# Changes to a minibinder against a serine recombinase

The target is a serine recombinase from Nocardiaceae, possibly a single domain of it.

Target sequence: MNAATDRQWAVRDAVLRWLLAKVTEGYRSPILDADAIGETVGWAPSPLTRDEVADASNYLYREGHVTGVPVMGIGIPRPMLTVAGRRVAKAGRSLRPANCRHEVDGGHSVLETGLLQ

Starting binder sequence: VPPPIPLSDAEFERAARYILDYHRGYARRNGDPVAAQQFLDRLLRAYLLSDDDYRRYERWAAEQ

Structure prediction before any mutation:
């Protein structure tokens, strides 16, 4: 069990879910913002930090789920969902690989409860 | 690469605030004005997508 790893995956899911919400609202290149992401996904009780969100955006970029201009220490300031990223976000499942899901505590990430399809 | 998406006034102000805060923080920590300027140039490229936005940022930043 590793709470830091569990949180890291949850932040990745949160950024992806937020991006889908922004695209649905007509904002294809929103400004990466930890407070806005936390508000959109109902993040609590330990607030999202800029660093966690930056790291999550870099992960999404490396995996081909977002595009944009990376900046060291900041992440992807203006992320845009790729076609692949939009498909993954619409599926509503956690980005965490299935073989790792037994390692989360008996609960799901805060996003998985609302997004399971 | 998709074409640039224009920023609303509210979005511009949010982007400008991020640019200013990151640039000032970097400059304080590093003390190298050449490196700080290079970082600012990268921030501007990443947040702002047109040459007119660079001039807009300069005017906005002068008022802060």
């Amino acid at each position: 069990m590793n709470a830091a790893t569990d949180r890291q995956w949850a932040v990745r899911d949160a950024v992806l879910r937020w991006l889908l919400a922004k695209v649905t609202e007509g904002y294809r290149s929103p400004i990466l913002d930890a407070d806005a992401i936390g508000e959109t996904v109902g993040w609590a009780p330990s607030p999202l930090t800029r660093d966690e969100v930056a790291d999550a955006s870099n992960y999404l970029y490396r995996e081909g789920h977002v595009t944009g201009v990376p900046v060291m220490g900041i992440g992807i300031p203006r992320p845009m969902l790729t076609v692949a990223g939009r498909r993954v976000a619409k599926a509503g499942r956690s980005l965490r690989p299935a073989n790792c899901r037994h390692e989360v505590d008996g609960g799901h990430s805060v996003l998985e409860t609302g997004l399971l399809q | 690469v998709p074409p640039p998406i224009p920023l609303s006034d509210a979005e511009f102000e949010r982007a400008a605030r991020y640019i200013l805060d990151y640039h000032r923080g970097y400059a304080r920590r590093n003390g190298d004005p050449v490196a700080a300027q290079q970082f600012l140039d990268r921030l501007l490229r990443a947040y702002l997508l047109s040459d007119d936005d660079y001039r807009r940022y300069e005017r906005w930043a002068a008022e802060q």

All structures and binding effects here come from computation, not measurement.

## Step 1: R42K

Is the binder with R42K expected to be weaker or stronger?

Prediction: Neither. Lysine at this helix 2 position rests against target V71, as arginine does, and keeps the positive charge. The starting sequence remains the working design.

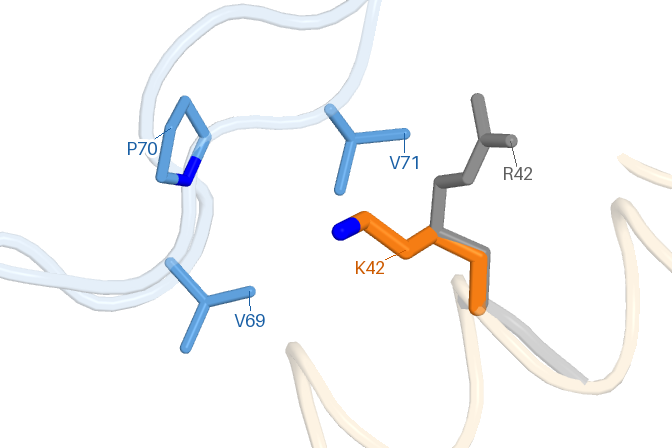
R42K near target V69, P70 and V71, with the old side chain gray, the new one orange and target residues blue. Here and below, any dashes link polar atoms that lie close in one sampled model; a bond that most other predictions lack is treated as absent in the text.

## Step 2: Y22I/R42A

Is the Y22I/R42A variant expected to keep, gain or lose binding?

Prediction: Likely to lose a great deal. In helix 1, I22 still meets target I74, but the small A42 only grazes target V71. Binder Y47 also trades its packing against target I31 for R78. Two smaller side chains may leave a looser fit, though their effects cannot be separated. Both are dropped.

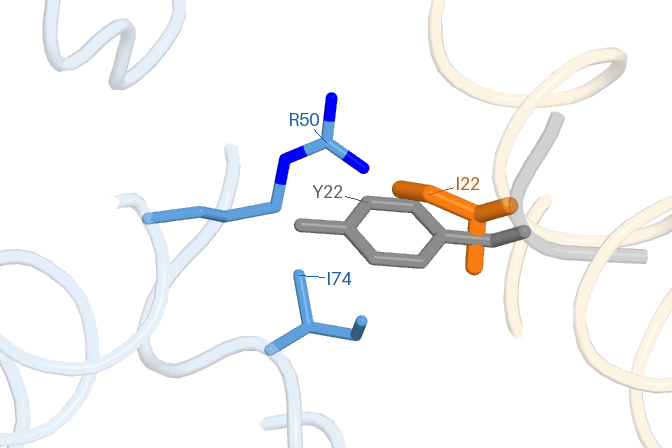
Y22I beside target R50 and I74.

## Step 3: Y47F

What is Y47F likely to do to binding?

Prediction: Likely diminish it. Without its hydroxyl, this helix 2 residue keeps its contact with target P77 and its backbone hydrogen bond to target R78, but no longer reaches target I31. That gap may matter in this version of the binder. Tyrosine stays.

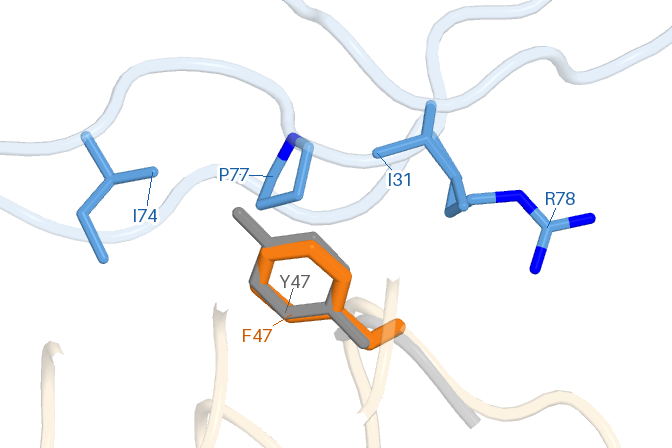
Y47F among target I31, I74, P77 and R78.

## Step 4: R42Q

Does R42Q make predicted binding weaker or stronger?

Prediction: Neither. Glutamine is uncharged and only brushes target V71, where arginine lies against it. This suggests that neither the charge nor the close contact is essential. The working design keeps R42.

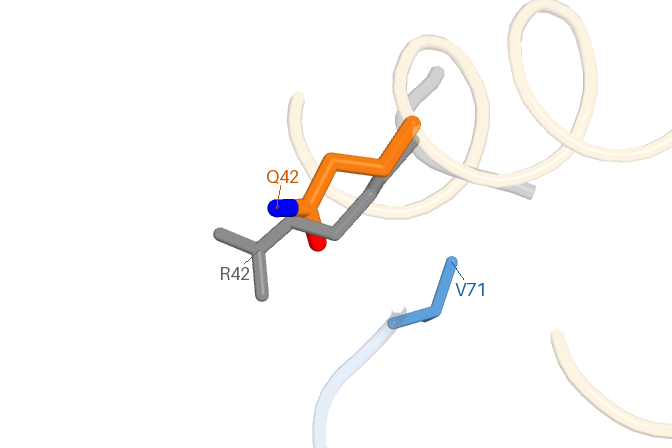
R42Q next to target V71.

## Step 5: E11R/F39Y

Should we expect E11R/F39Y to keep, gain or lose binding?

Prediction: A large loss is likely. In helix 1, R11 touches target Y27 as glutamate does. In helix 2, Y39 stays against target V71 and adds a hydrogen bond to the backbone of target M72. These contacts do not explain the loss. The charge reversal or the cost of burying a hydroxyl could contribute, and neither change is kept.

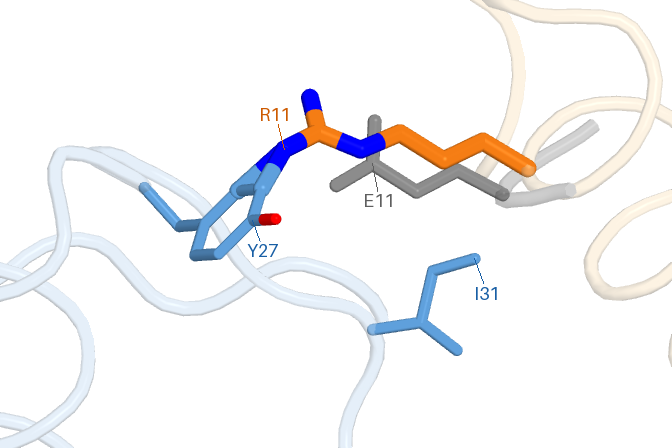
E11R near target Y27 and I31.

## Step 6: R14L

How is R14L likely to affect binding?

Prediction: Likely enhance it. Arginine in helix 1 contacts target I31, while leucine meets both I31 and D33. Binder A15 takes over from Y18 against target I31, Y18 gains a hydrogen bond to the backbone of target A34, and binder L43 reaches target I74. A compact, nonpolar side chain plausibly lets the helix settle more snugly over the hydrophobic I31. R14L enters the working design.

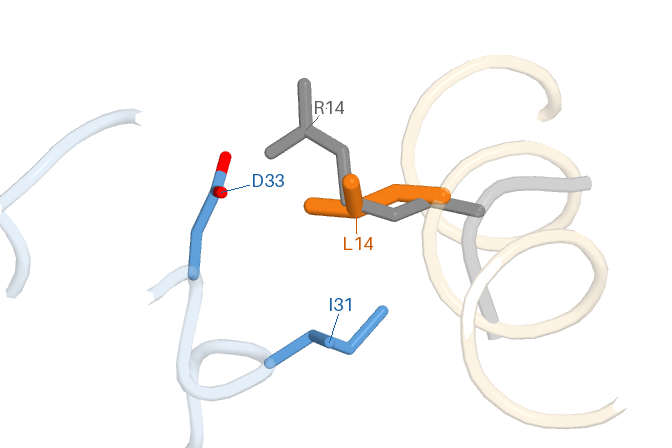
R14L beside target I31 and D33.

## Step 7: L14M

Is the binder with L14M predicted to be weaker or stronger?

Prediction: Weaker. Methionine touches target I31 but not D33, and binder Y18 again replaces A15 against I31, much as with arginine at position 14. Since methionine is also nonpolar, leucine's shorter, branched shape seems to matter too. L14 stays.

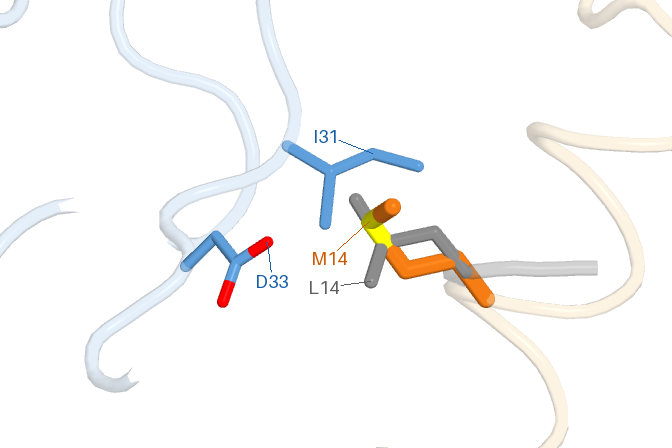
L14M beside target I31 and D33.

## Step 8: L14Y/F39I

Is L14Y/F39I expected to keep, gain or lose binding?

Prediction: Likely to lose much of it. Y14 contacts target I31 without reaching D33, and I39 loses phenylalanine's hold on target I74. The binder shifts, making new contacts through P3, L7 and Y18. It gives up A15's packing against target I31, Y18's hydrogen bond to target A34 and D21's salt bridge with target R50. Extra bulk at 14, shorter reach at 39 or both may be responsible. The pair is discarded.

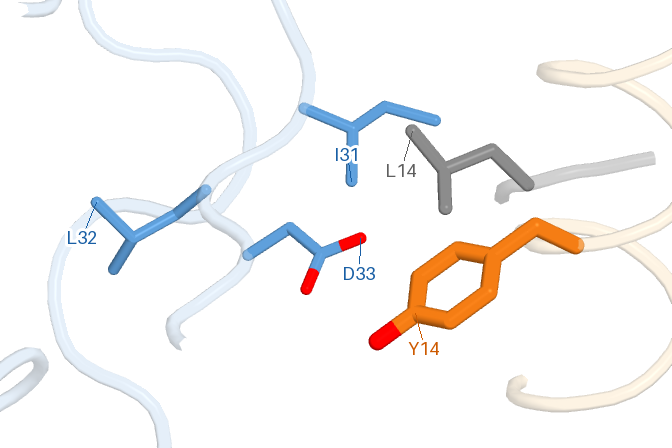
L14Y near target I31, L32 and D33.

## Step 9: R42Q/L44K

What is R42Q/L44K likely to do to binding?

Prediction: Likely enhance it. Q42 skims target V71, where arginine skims V71 and M72, and position 44 in helix 2 has no lasting target contact either way. Elsewhere, binder I5 and L48 now lie against target R78, and I5 adds a backbone hydrogen bond to it, while binder L43 eases off target I74.

The benefit appears indirect, perhaps because lysine suits a position away from the interface better than leucine. R42Q alone is neutral in step 4, but in a different background, so the credit belongs to the pair. Both join R14L in the working design.

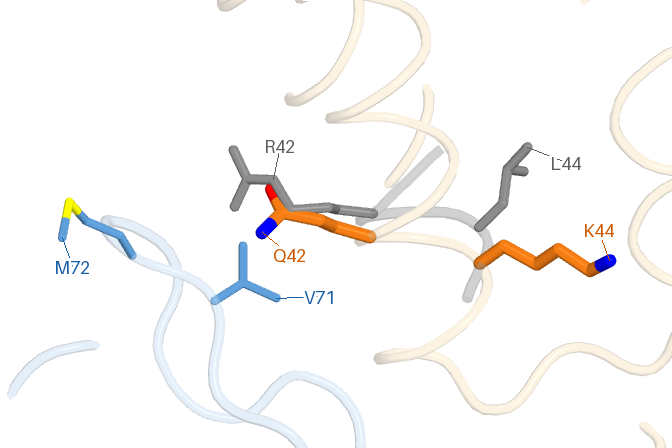
R42Q/L44K with target V71 and M72.

## Step 10: E58R

Should binding be weaker or stronger with E58R?

Prediction: Neither. This helix 3 position makes no sustained contact with the target as glutamate or arginine, which probably explains why it tolerates a charge reversal. The change is not carried forward.

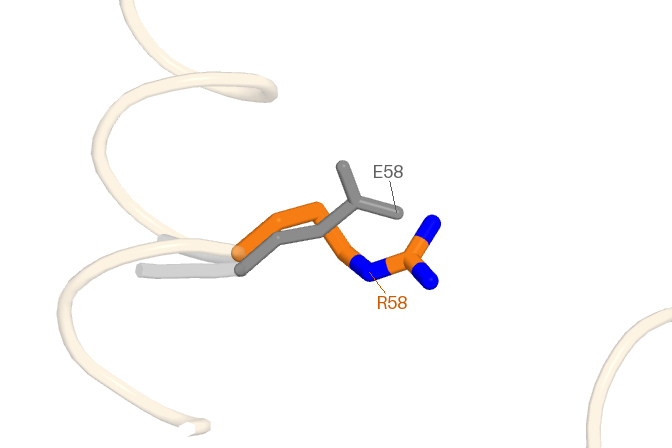
E58R, with no target residue near enough to be shown.

## Step 11: F39N

Is the F39N variant likely to keep, gain or lose binding?

Prediction: Likely to lose binding. Phenylalanine spans target V71 and I74, whereas the small, polar asparagine holds neither. Binder Y22 picks up target V71 and a hydrogen bond to the M72 backbone, while binder Y18 lets go of target D33. The new contacts apparently cannot replace a ring covering two hydrophobic side chains. F39 stays.

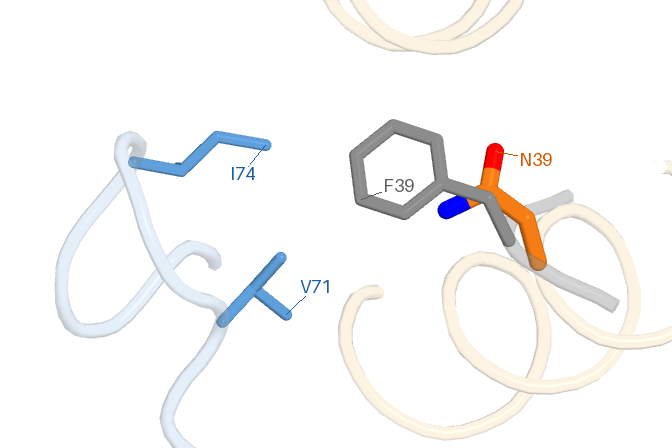
F39N facing target V71 and I74.

## Step 12: V1I/Y22F

What effect is V1I/Y22F likely to have on binding?

Prediction: Likely none. At the binder's N-terminus, either residue only grazes target V69. F22 preserves tyrosine's contact with target I74, suggesting that the hydroxyl is dispensable here. The working design is unchanged.

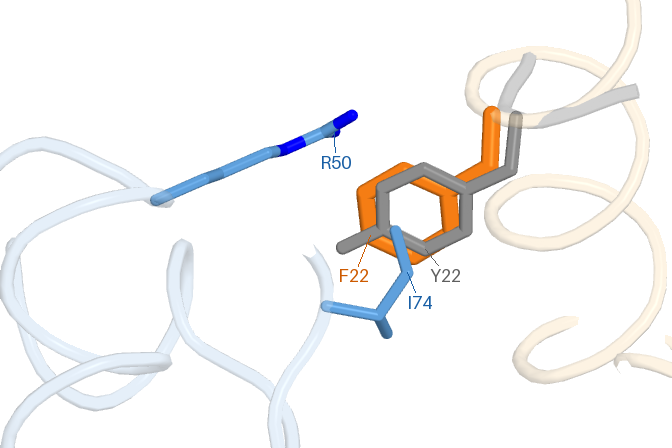
Y22F near target R50 and I74.

## Step 13: Y18F/D21Y

Is the binder with Y18F/D21Y expected to be weaker or stronger?

Prediction: Neither. In helix 1, Y18 lies against target D33 and R50 and forms hydrogen bonds with D33 and the backbone of A34 and D35. F18 simply rests on target I31 and D33. Y21 replaces the salt bridge to target R50 with packing, and binder Y47 loses target I31. The new packing may offset these losses, or the polar bonds may add little over bonds to water. Neither change is adopted.

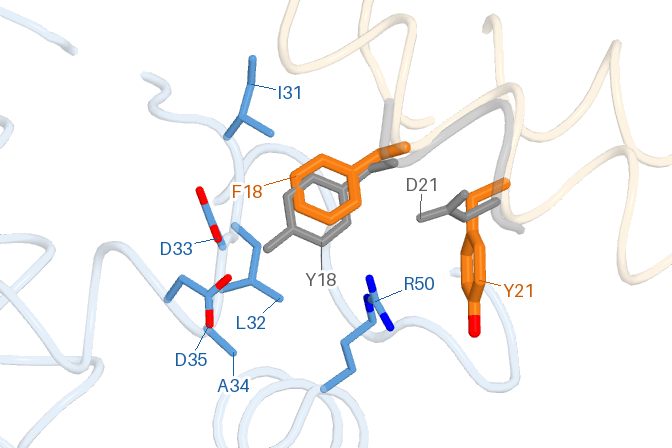
Y18F/D21Y alongside target I31, L32, D33, A34, D35 and R50.

## Step 14: Y18K

Should we expect Y18K to keep, gain or lose binding?

Prediction: Likely to keep it. Lysine lies along target I31 and D33 and forms a salt bridge with D33, while binder Y22 gains contact with target R50. The charge pair may stand in for tyrosine's hydrogen bonds, if those need replacing at all. The working design retains Y18.

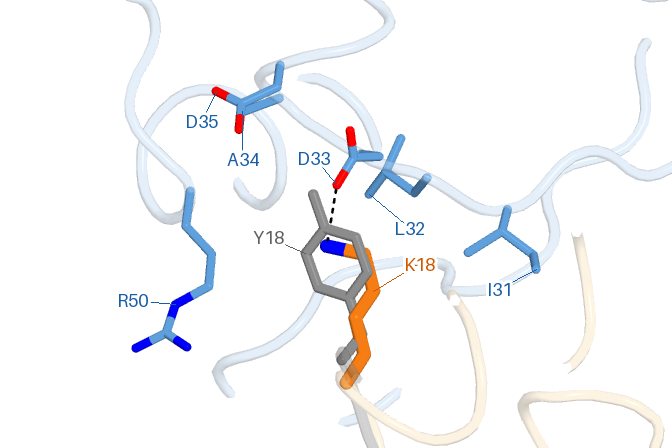
Y18K alongside target I31, L32, D33, A34, D35 and R50.

## Step 15: L7E/L48K

What is L7E/L48K likely to do to binding?

Prediction: Likely diminish it sharply. Both leucines sit in binder loops, with L7 lightly touching target I31 and R78 and L48 pressed against R78. The variant cannot be placed reliably on the target, so its contacts are unknown. Adding charges may disrupt the nonpolar packing around R78, and K48 could repel it, but neither change can be singled out. Both leucines stay.

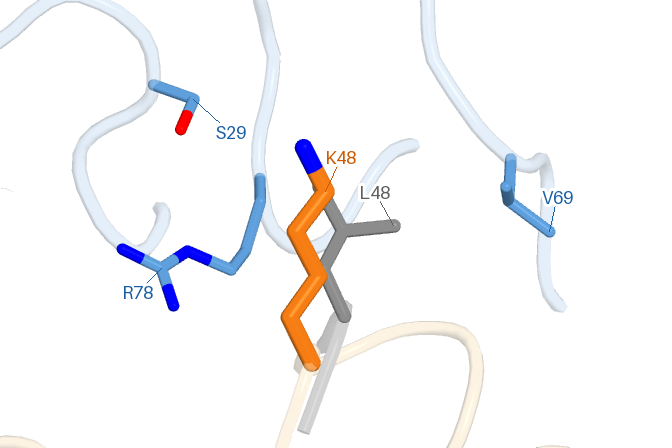
L48K with target S29, V69 and R78.

## Step 16: F39D/L43V

Does F39D/L43V make predicted binding weaker or stronger?

Prediction: Much weaker. D39 loses the ring's contacts with target V71 and I74, and V43, one helical turn away, brushes them only lightly, as leucine does. A charged carboxylate probably suits this hydrophobic patch poorly, in line with step 11, although L43V may share the blame. Both are dropped.

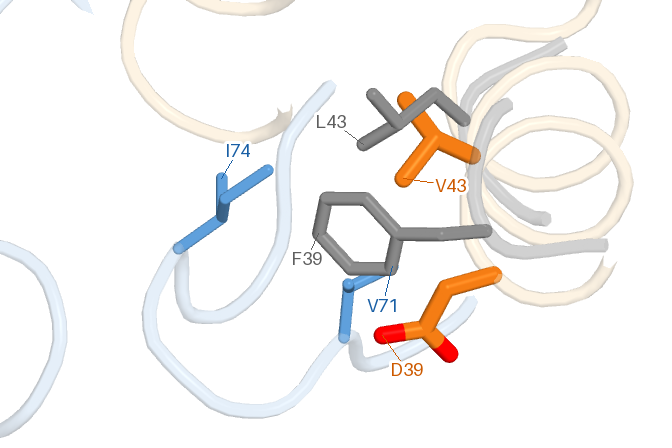
F39D/L43V facing target V71 and I74.

## Step 17: Y47F

In the current working design, is Y47F expected to keep, gain or lose binding?

Prediction: Likely to keep it. Like tyrosine, F47 meets target I31 and P77 and makes the backbone hydrogen bond to R78. Retaining I31 may explain the difference from step 3, though step 13 loses that contact at no net cost. The same change can fare differently in different backgrounds. Y47 remains.

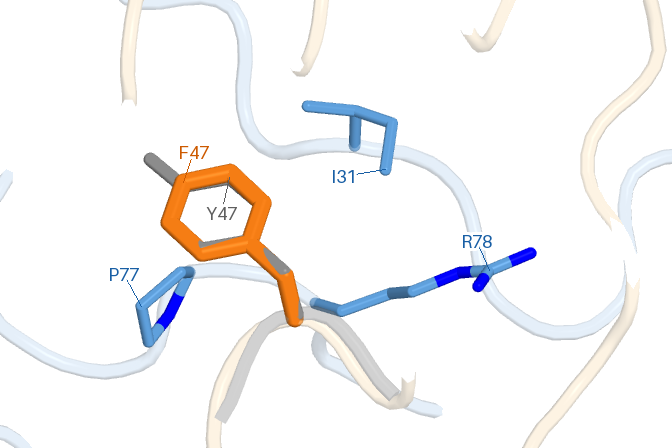
Y47F among target I31, P77 and R78.

## Step 18: Y18L

How is Y18L likely to affect binding?

Prediction: Likely very little. Leucine makes none of tyrosine's hydrogen bonds and has only glancing contact with target I31, L32 and R50. Together with the phenylalanine and lysine variants, this suggests that Y18 contributes less than its many contacts imply. The change is not kept.

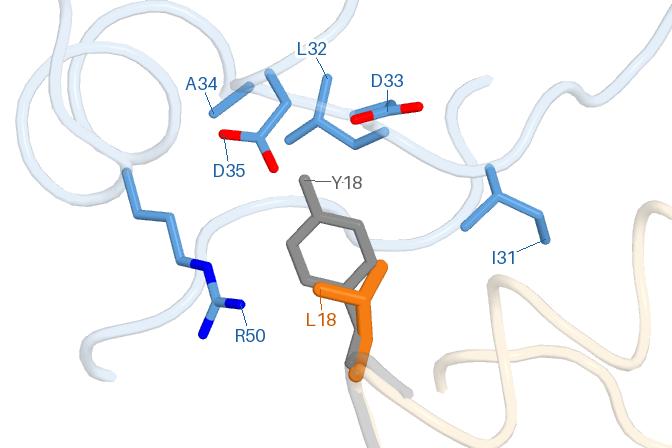
Y18L alongside target I31, L32, D33, A34, D35 and R50.

## The final design and what the predictions favor

The best design overall carries R14L/R42Q/L44K and is predicted to bind far better than the start, with a confidently modelled interface.

Final binder sequence: VPPPIPLSDAEFELAARYILDYHRGYARRNGDPVAAQQFLDQLKRAYLLSDDDYRRYERWAAEQ

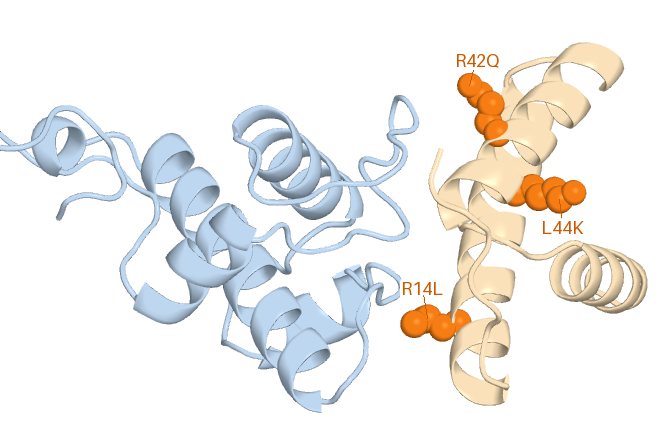
The whole final complex, with the target pale blue, the binder pale orange and the side chains changed by R14L/R42Q/L44K as orange spheres.

The predictions favor well-fitted nonpolar side chains over the target's hydrophobic loop residues. Binder position 14 does best with leucine, which covers target I31 together with binder A15. Position 39 does best with phenylalanine across target V71 and I74, while either tyrosine or phenylalanine at 22 serves beside I74. Binder A46 and Y47 cover target P77, with tyrosine the safer choice at 47. Around target R78, the favored arrangement has backbone hydrogen bonds from binder I5 and Y47 and packing from I5 and L48.

There is more freedom at binder positions 1, 18, 21 and 58, and position 42 accepts arginine, lysine or glutamine, with Q42 and K44 favored as a pair. The predictions argue against arginine or methionine at 14 and small polar residues at 39. On the evidence of paired changes only, they also advise against shrinking 22 and 42 together, against E11R/F39Y and L14Y/F39I, and against putting charges in place of the loop leucines at 7 and 48.